A nanobody against a thioredoxin-like fold protein

The target is a thioredoxin-like fold domain-containing protein from a Gammaproteobacteria bacterium.

Target sequence: MVKRRKWKTPMAAAGLALWLVLGRASALPQALDLAAEAAQARRDCVPLLLEFATTSCEWCQLLEREVLDPTRRNPDYRSRAHMRKLLLDGDRMLRDFDGSLTAPQHLAARYRVELTPTVLFLDTEGQELAERLVGVGLLDFYGAYLDRSLEQAAKALRETGRCAAAGPVSSGPAGADAPPAAGAD

Starting nanobody, numbered sequentially along the chain: EVQLVESGGGLVQAGGSLRLSCAASGFTSGIPSMTWYRQAPGKEREWVAAITSSGSTYYADSVKGRFTISRDNSKNTVYLQMNSLKPEDTAVYYCNVWLLIGGMYARMYWGQGTQVTVSS

Nothing here is measured: the structures and all effects on binding are computed predictions.

1. The starting nanobody is our first template. Ser54Ile replaces a CDR2 serine that hydrogen-bonds to target Asp91. Predicted affinity is about the same, and the template stays. The isoleucine only grazes Asp91, so that hydrogen bond seems dispensable.

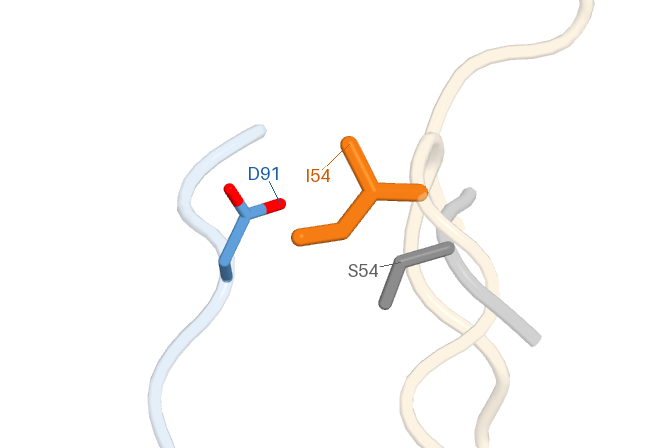
Ser54Ile beside target Asp91, with the old side chain gray, the new one orange and the target blue. Here and below, any dashes link polar atoms that lie close in one sampled model; the description keeps to bonds found in a majority of the models.

2. Ser54Ile/Tyr58Thr/Leu100Met/Ala106Glu spans CDR2 and CDR3. Besides the Ser54 bond, it involves Tyr58 on target Met93, Leu100 on target Ser56 and Cys57, and Ala106, whose backbone pairs with target Thr116. Computed binding drops sharply, and the variant cannot be placed reliably. Ser54Ile is tolerated alone, so suspicion falls on the others; glutamate may fit poorly against Thr116.

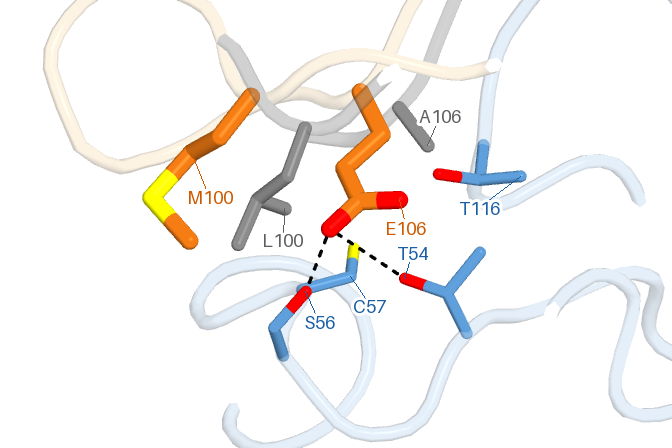
Ala106Glu and Leu100Met with target Thr54, Ser56, Cys57 and Thr116.

3. Ser53Gly/Gly103Gln/Tyr105Phe/Ala106Val alters the same loops. Ser53 hydrogen-bonds to target Asp91, Tyr105 lies on target Trp59 and Leu115, and Gly103 and Ala106 pair with the target backbone at Glu58 and Thr116. This is expected to be a much weaker binder. No dependable bound structure emerges; bulkier residues might disturb the backbone pairing, but no change is isolated.

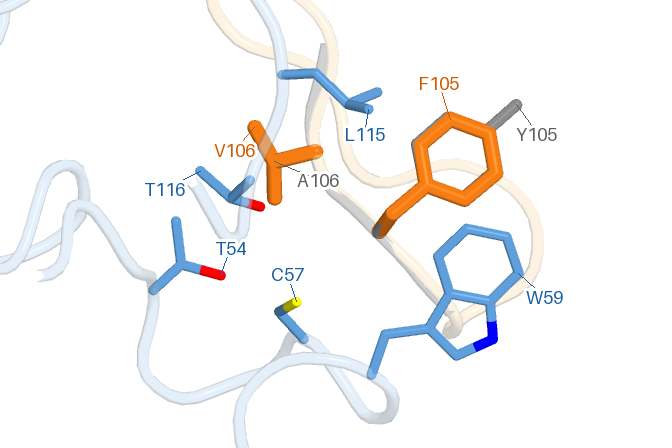
Ala106Val and Tyr105Phe with target Trp59, Leu115 and Thr116.

4. Thr52Ile changes a CDR2 residue resting against target Asp91. The variant comes out ahead in the prediction and becomes the template. Ile52 also reaches target Arg92 and Met93, while binder Ser53 gains hydrogen bonds to the backbone of target Asp89 and Gly90. Broader contact with this loop probably outweighs the loss of a bond from Ser54 to Asp91.

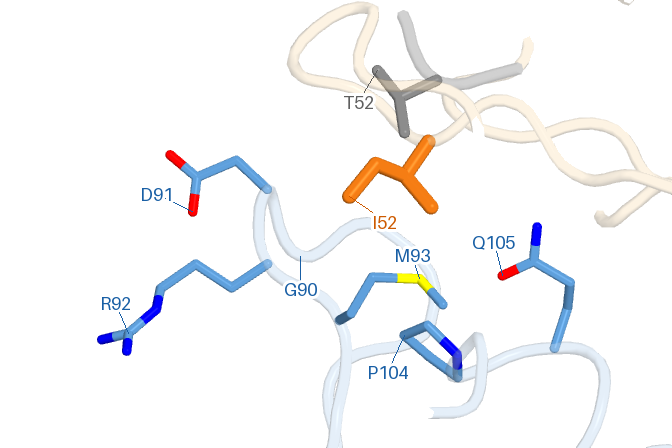
Thr52Ile with target Asp91, Arg92 and Met93.

5. Trp98Arg replaces the CDR3 tryptophan lying among target Leu88, Gln105, Ala108 and Val113 through Thr116. Predicted affinity is far lower, and the model finds no convincing placement. A flexible, charged side chain is presumably a poor substitute for a broad ring in this largely nonpolar patch.

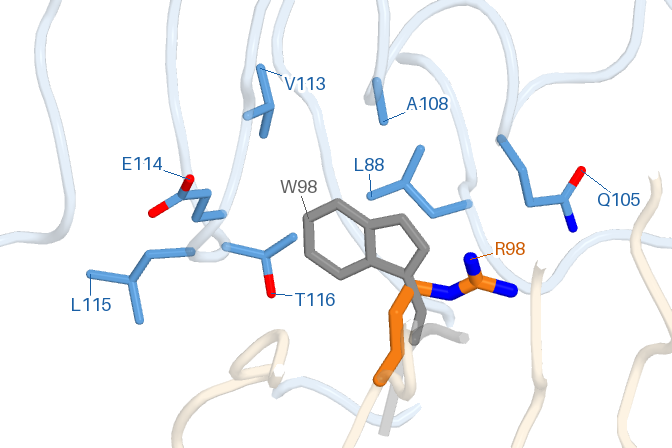
Trp98Arg among target Leu88, Gln105, Ala108 and Val113 through Thr116.

6. Ile52Ser/Ser54Thr/Trp98Phe/Tyr105Ser changes two CDR2 residues on the target's Asp91 loop and two CDR3 aromatics that meet target Leu115. The variant falls far behind in the prediction. Ser52 and Thr54 both hydrogen-bond to Asp91, but Phe98 retains only target Leu88, Ala108 and Glu114, and Ser105 only target Trp59. Lost aromatic surface is a likely cause, though Ser52 also covers less than isoleucine.

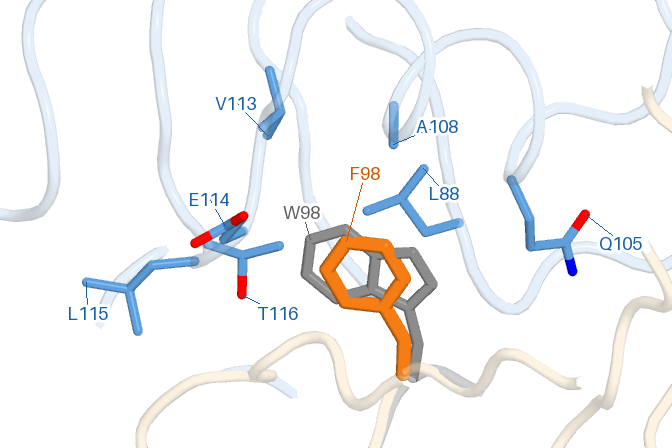
Trp98Phe with target Leu88, Ala108, Glu114 and Leu115.

7. Ser33Trp/Thr35Ser/Ser53Pro/Gly103Glu involves all three loops. In CDR1, Ser33 brushes target Leu88 and Gln105, and Thr35 hydrogen-bonds to Gln105; Ser53 bonds to the target's Asp91 loop and Gly103 to its Glu58. Computed binding goes down. Trp33 lies along target Ala103 to Gln105, but residues 35 and 53 lose steady contact. Glu103 keeps its backbone bond while bringing a negative charge near Glu58, so repulsion may add to the cost.

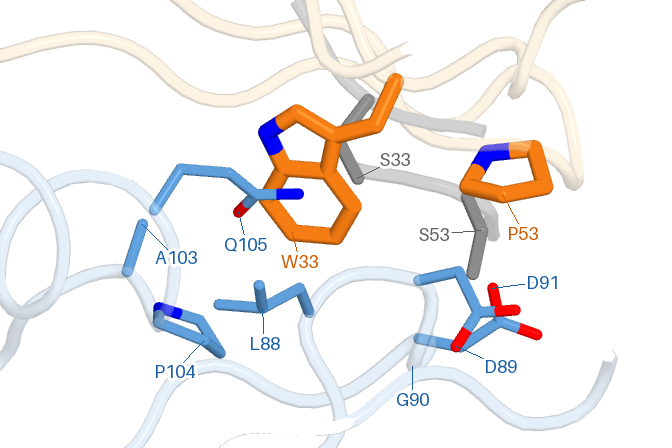
Ser33Trp and Ser53Pro with target Leu88 to Asp91 and Ala103 to Gln105.

8. Thr35Ser/Ser53Thr/Met104Pro/Ala106Ser revisits the hydrogen-bonding residues 35 and 53, along with Ala106 on target Thr116 and CDR3 Met104, which touches target Arg4 and pairs with the backbone of Glu58 and Trp59. A far weaker binder is expected, with no trustworthy complex to inspect. Proline lacks an amide hydrogen and could break that pairing, although the other changes may contribute.

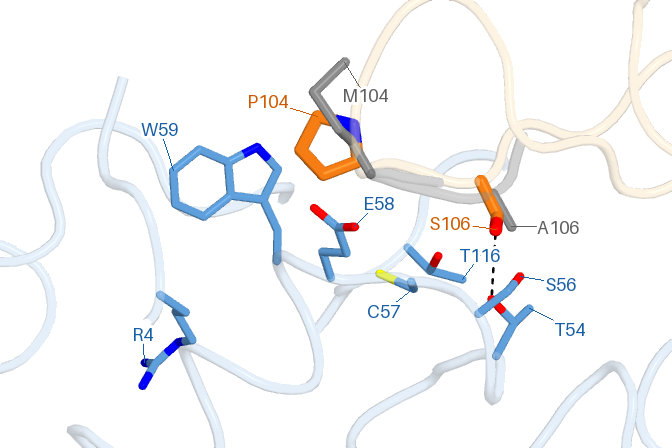
Ala106Ser and Met104Pro with target Arg4, Glu58, Trp59 and Thr116.

9. In Pro32Tyr/Ser33Asp/Ala50Ser/Gly103Pro, the CDR1 proline starts against target Asp89, Ser33 and CDR2 Ala50 skim target Gln105, and Gly103 bonds to target Glu58. Predicted affinity falls steeply. Yet Tyr32 and Asp33 gain hydrogen bonds to target Ser56 and Gln105, and Pro103 keeps the backbone bond. Binder Leu100 leaves target Cys57, but the contacts do not explain so large a loss.

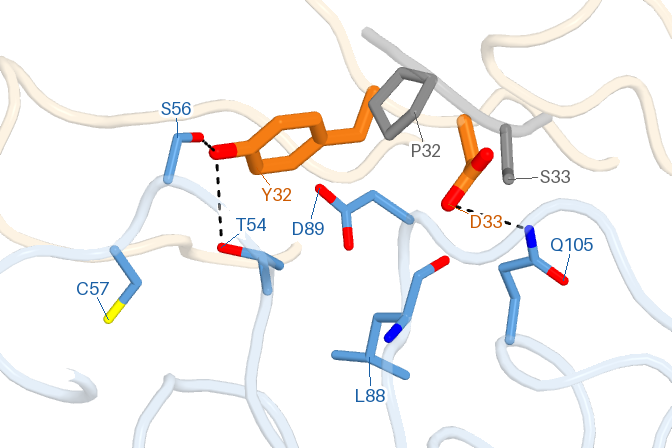
Ser33Asp and Pro32Tyr with target Thr54, Ser56, Asp89 and Gln105.

10. Gly30Ser/Ile52Thr/Tyr58Phe/Ile101Phe changes two CDR2 residues touching target Met93, plus CDR1 and CDR3 positions without steady contact. Computed binding goes up, making this the template. Phe58 spreads over target Asp91, Arg92, Met93, Ala103 and Pro104, Thr52 meets target Asp89, and residues 30 and 101 remain uninvolved. Losing the hydroxyl may let the ring settle on surface that Ile52 covered, though its share cannot be separated from the rest.

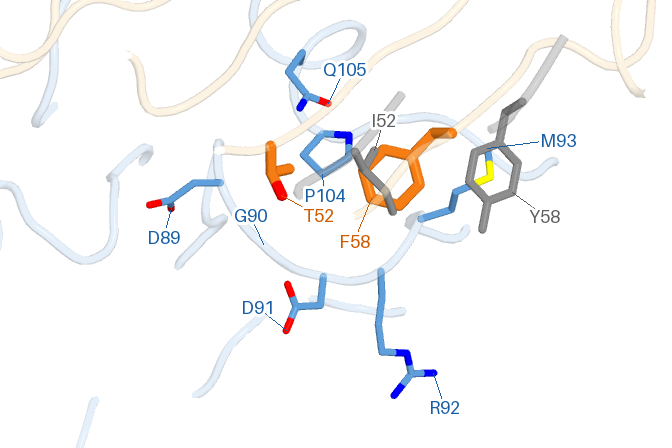
Tyr58Phe and Ile52Thr with target Asp89 to Met93 and Pro104.

11. Tyr105Gln removes the CDR3 ring lying on target Trp59 and Leu115. The prediction puts this variant far behind. Glutamine still touches both, so the nature of the contact seems to matter: a polar amide offers less than a flat aromatic face. The hydrogen bond from framework Tyr37 to target His106 also disappears.

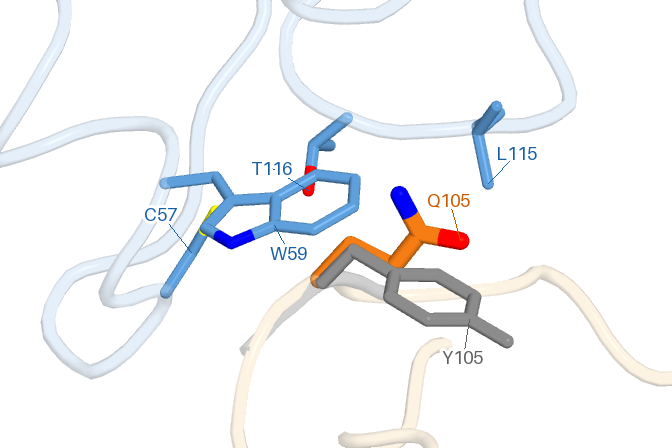
Tyr105Gln with target Trp59 and Leu115.

12. Pro32Leu/Ser54Tyr/Ser56His/Met108Phe replaces the proline on target Thr54 and Asp89, two CDR2 serines bonded to target Asp91, and a CDR3 methionine paired with target Glu114. Predicted affinity is much lower. Leu32 and Phe108 preserve their contacts, whereas neither Tyr54 nor His56 hydrogen-bonds to Asp91. Losing both bonds while adding bulk may be costly, even though Ser54Ile alone is tolerated.

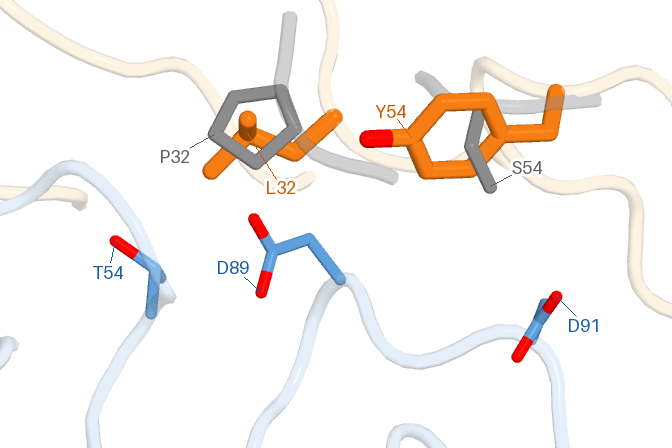
Pro32Leu and Ser54Tyr with target Thr54, Asp89 and Asp91.

13. Pro32Val changes only the CDR1 proline against target Thr54 and Asp89. Computed binding is essentially level, so the template stands. Valine adds target Leu88 and binder Leu100 regains target Cys57, while Phe58 leaves target Pro104; these shifts may simply balance.

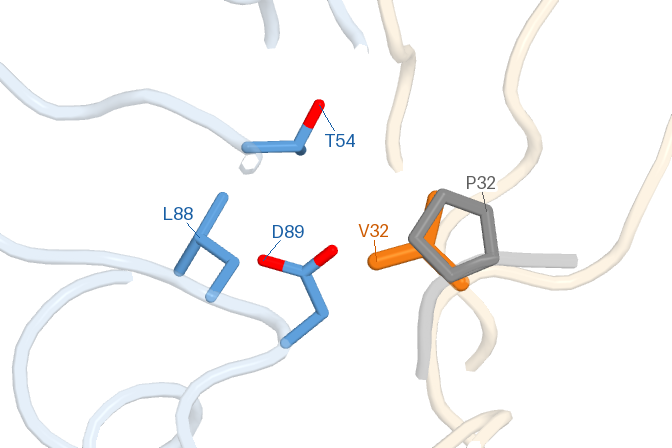
Pro32Val with target Thr54, Leu88 and Asp89.

14. Ser29Gly/Pro32Val/Ser33Ala/Met104Lys combines that valine with further changes. Ser29 in CDR1 has no steady partner, Ser33 bonds to the backbone of target Leu88 and touches Gln105, and Met104 pairs with target Glu58 and Trp59. The variant is expected to be a stronger binder and becomes the template. Ala33 stays on Gln105, and Lys104 keeps the backbone bonds and Trp59 contact. Its charge may complement Glu58, but no salt bridge is seen and the CDR1 changes could also contribute.

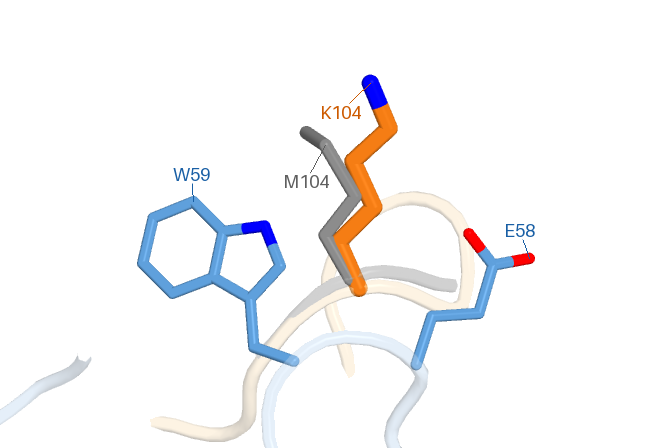
Met104Lys with target Glu58 and Trp59.

15. Ser30Gly/Val32Pro/Ala33Ser/Phe58Tyr restores four starting residues. Ser30 has no lasting contact, Val32 touches target Thr54 and Asp89, Ala33 meets target Gln105, and Phe58 covers target Asp91 to Met93 and Ala103. Computed binding goes down sharply, and the template is kept. Tyr58 hydrogen-bonds to the backbone of target Gly90 and Arg92 but leaves Asp91, Ser33 regains its bond, and framework Trp47 and CDR3 Leu100 lose target Met93 and Cys57. The added bonds may not repay the lost packing and the cost of stripping water from the hydroxyls.

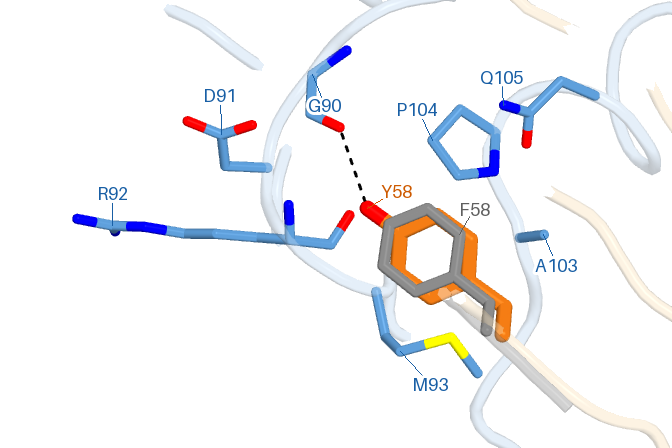
Phe58Tyr with target Gly90 to Met93 and Ala103.

The best design is variant 14, which carries Ser29Gly/Gly30Ser/Pro32Val/Ser33Ala/Tyr58Phe/Ile101Phe/Met104Lys, with position 52 back at threonine. It comes out far ahead of the start in the prediction, with a confidently modelled interface.

Final sequence: EVQLVESGGGLVQAGGSLRLSCAASGFTGSIVAMTWYRQAPGKEREWVAAITSSGSTFYADSVKGRFTISRDNSKNTVYLQMNSLKPEDTAVYYCNVWLLFGGKYARMYWGQGTQVTVSS

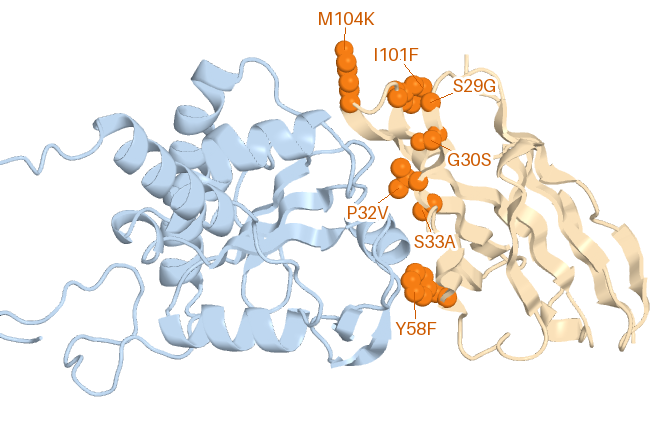
The final complex, with the target pale blue, the binder pale orange and side chains that differ from the start as orange spheres.

The predictions favor a binder whose CDR3 backbone, at positions 103, 104, 106 and 108, pairs with target Glu58, Trp59, Thr116 and Glu114. The clearest side-chain preferences are for tryptophan at 98, against target Leu88 and Val113 to Thr116, and an aromatic residue such as tyrosine at 105, against target Trp59 and Leu115. Framework Tyr37 and Trp47 meet target His106, though neither is varied.

Less certainly, because the changes come in groups, the predictions favor phenylalanine at 58 over the target's Asp91 to Met93 loop, alanine at 33, lysine at 104, and small residues at 53, 56, 103 and 106. They argue against polar or smaller replacements for Trp98 and Tyr105, proline in the paired stretch of CDR3, and negative charge beside target Glu58. Extra hydrogen bonds alone are a poor guide to predicted affinity on this surface.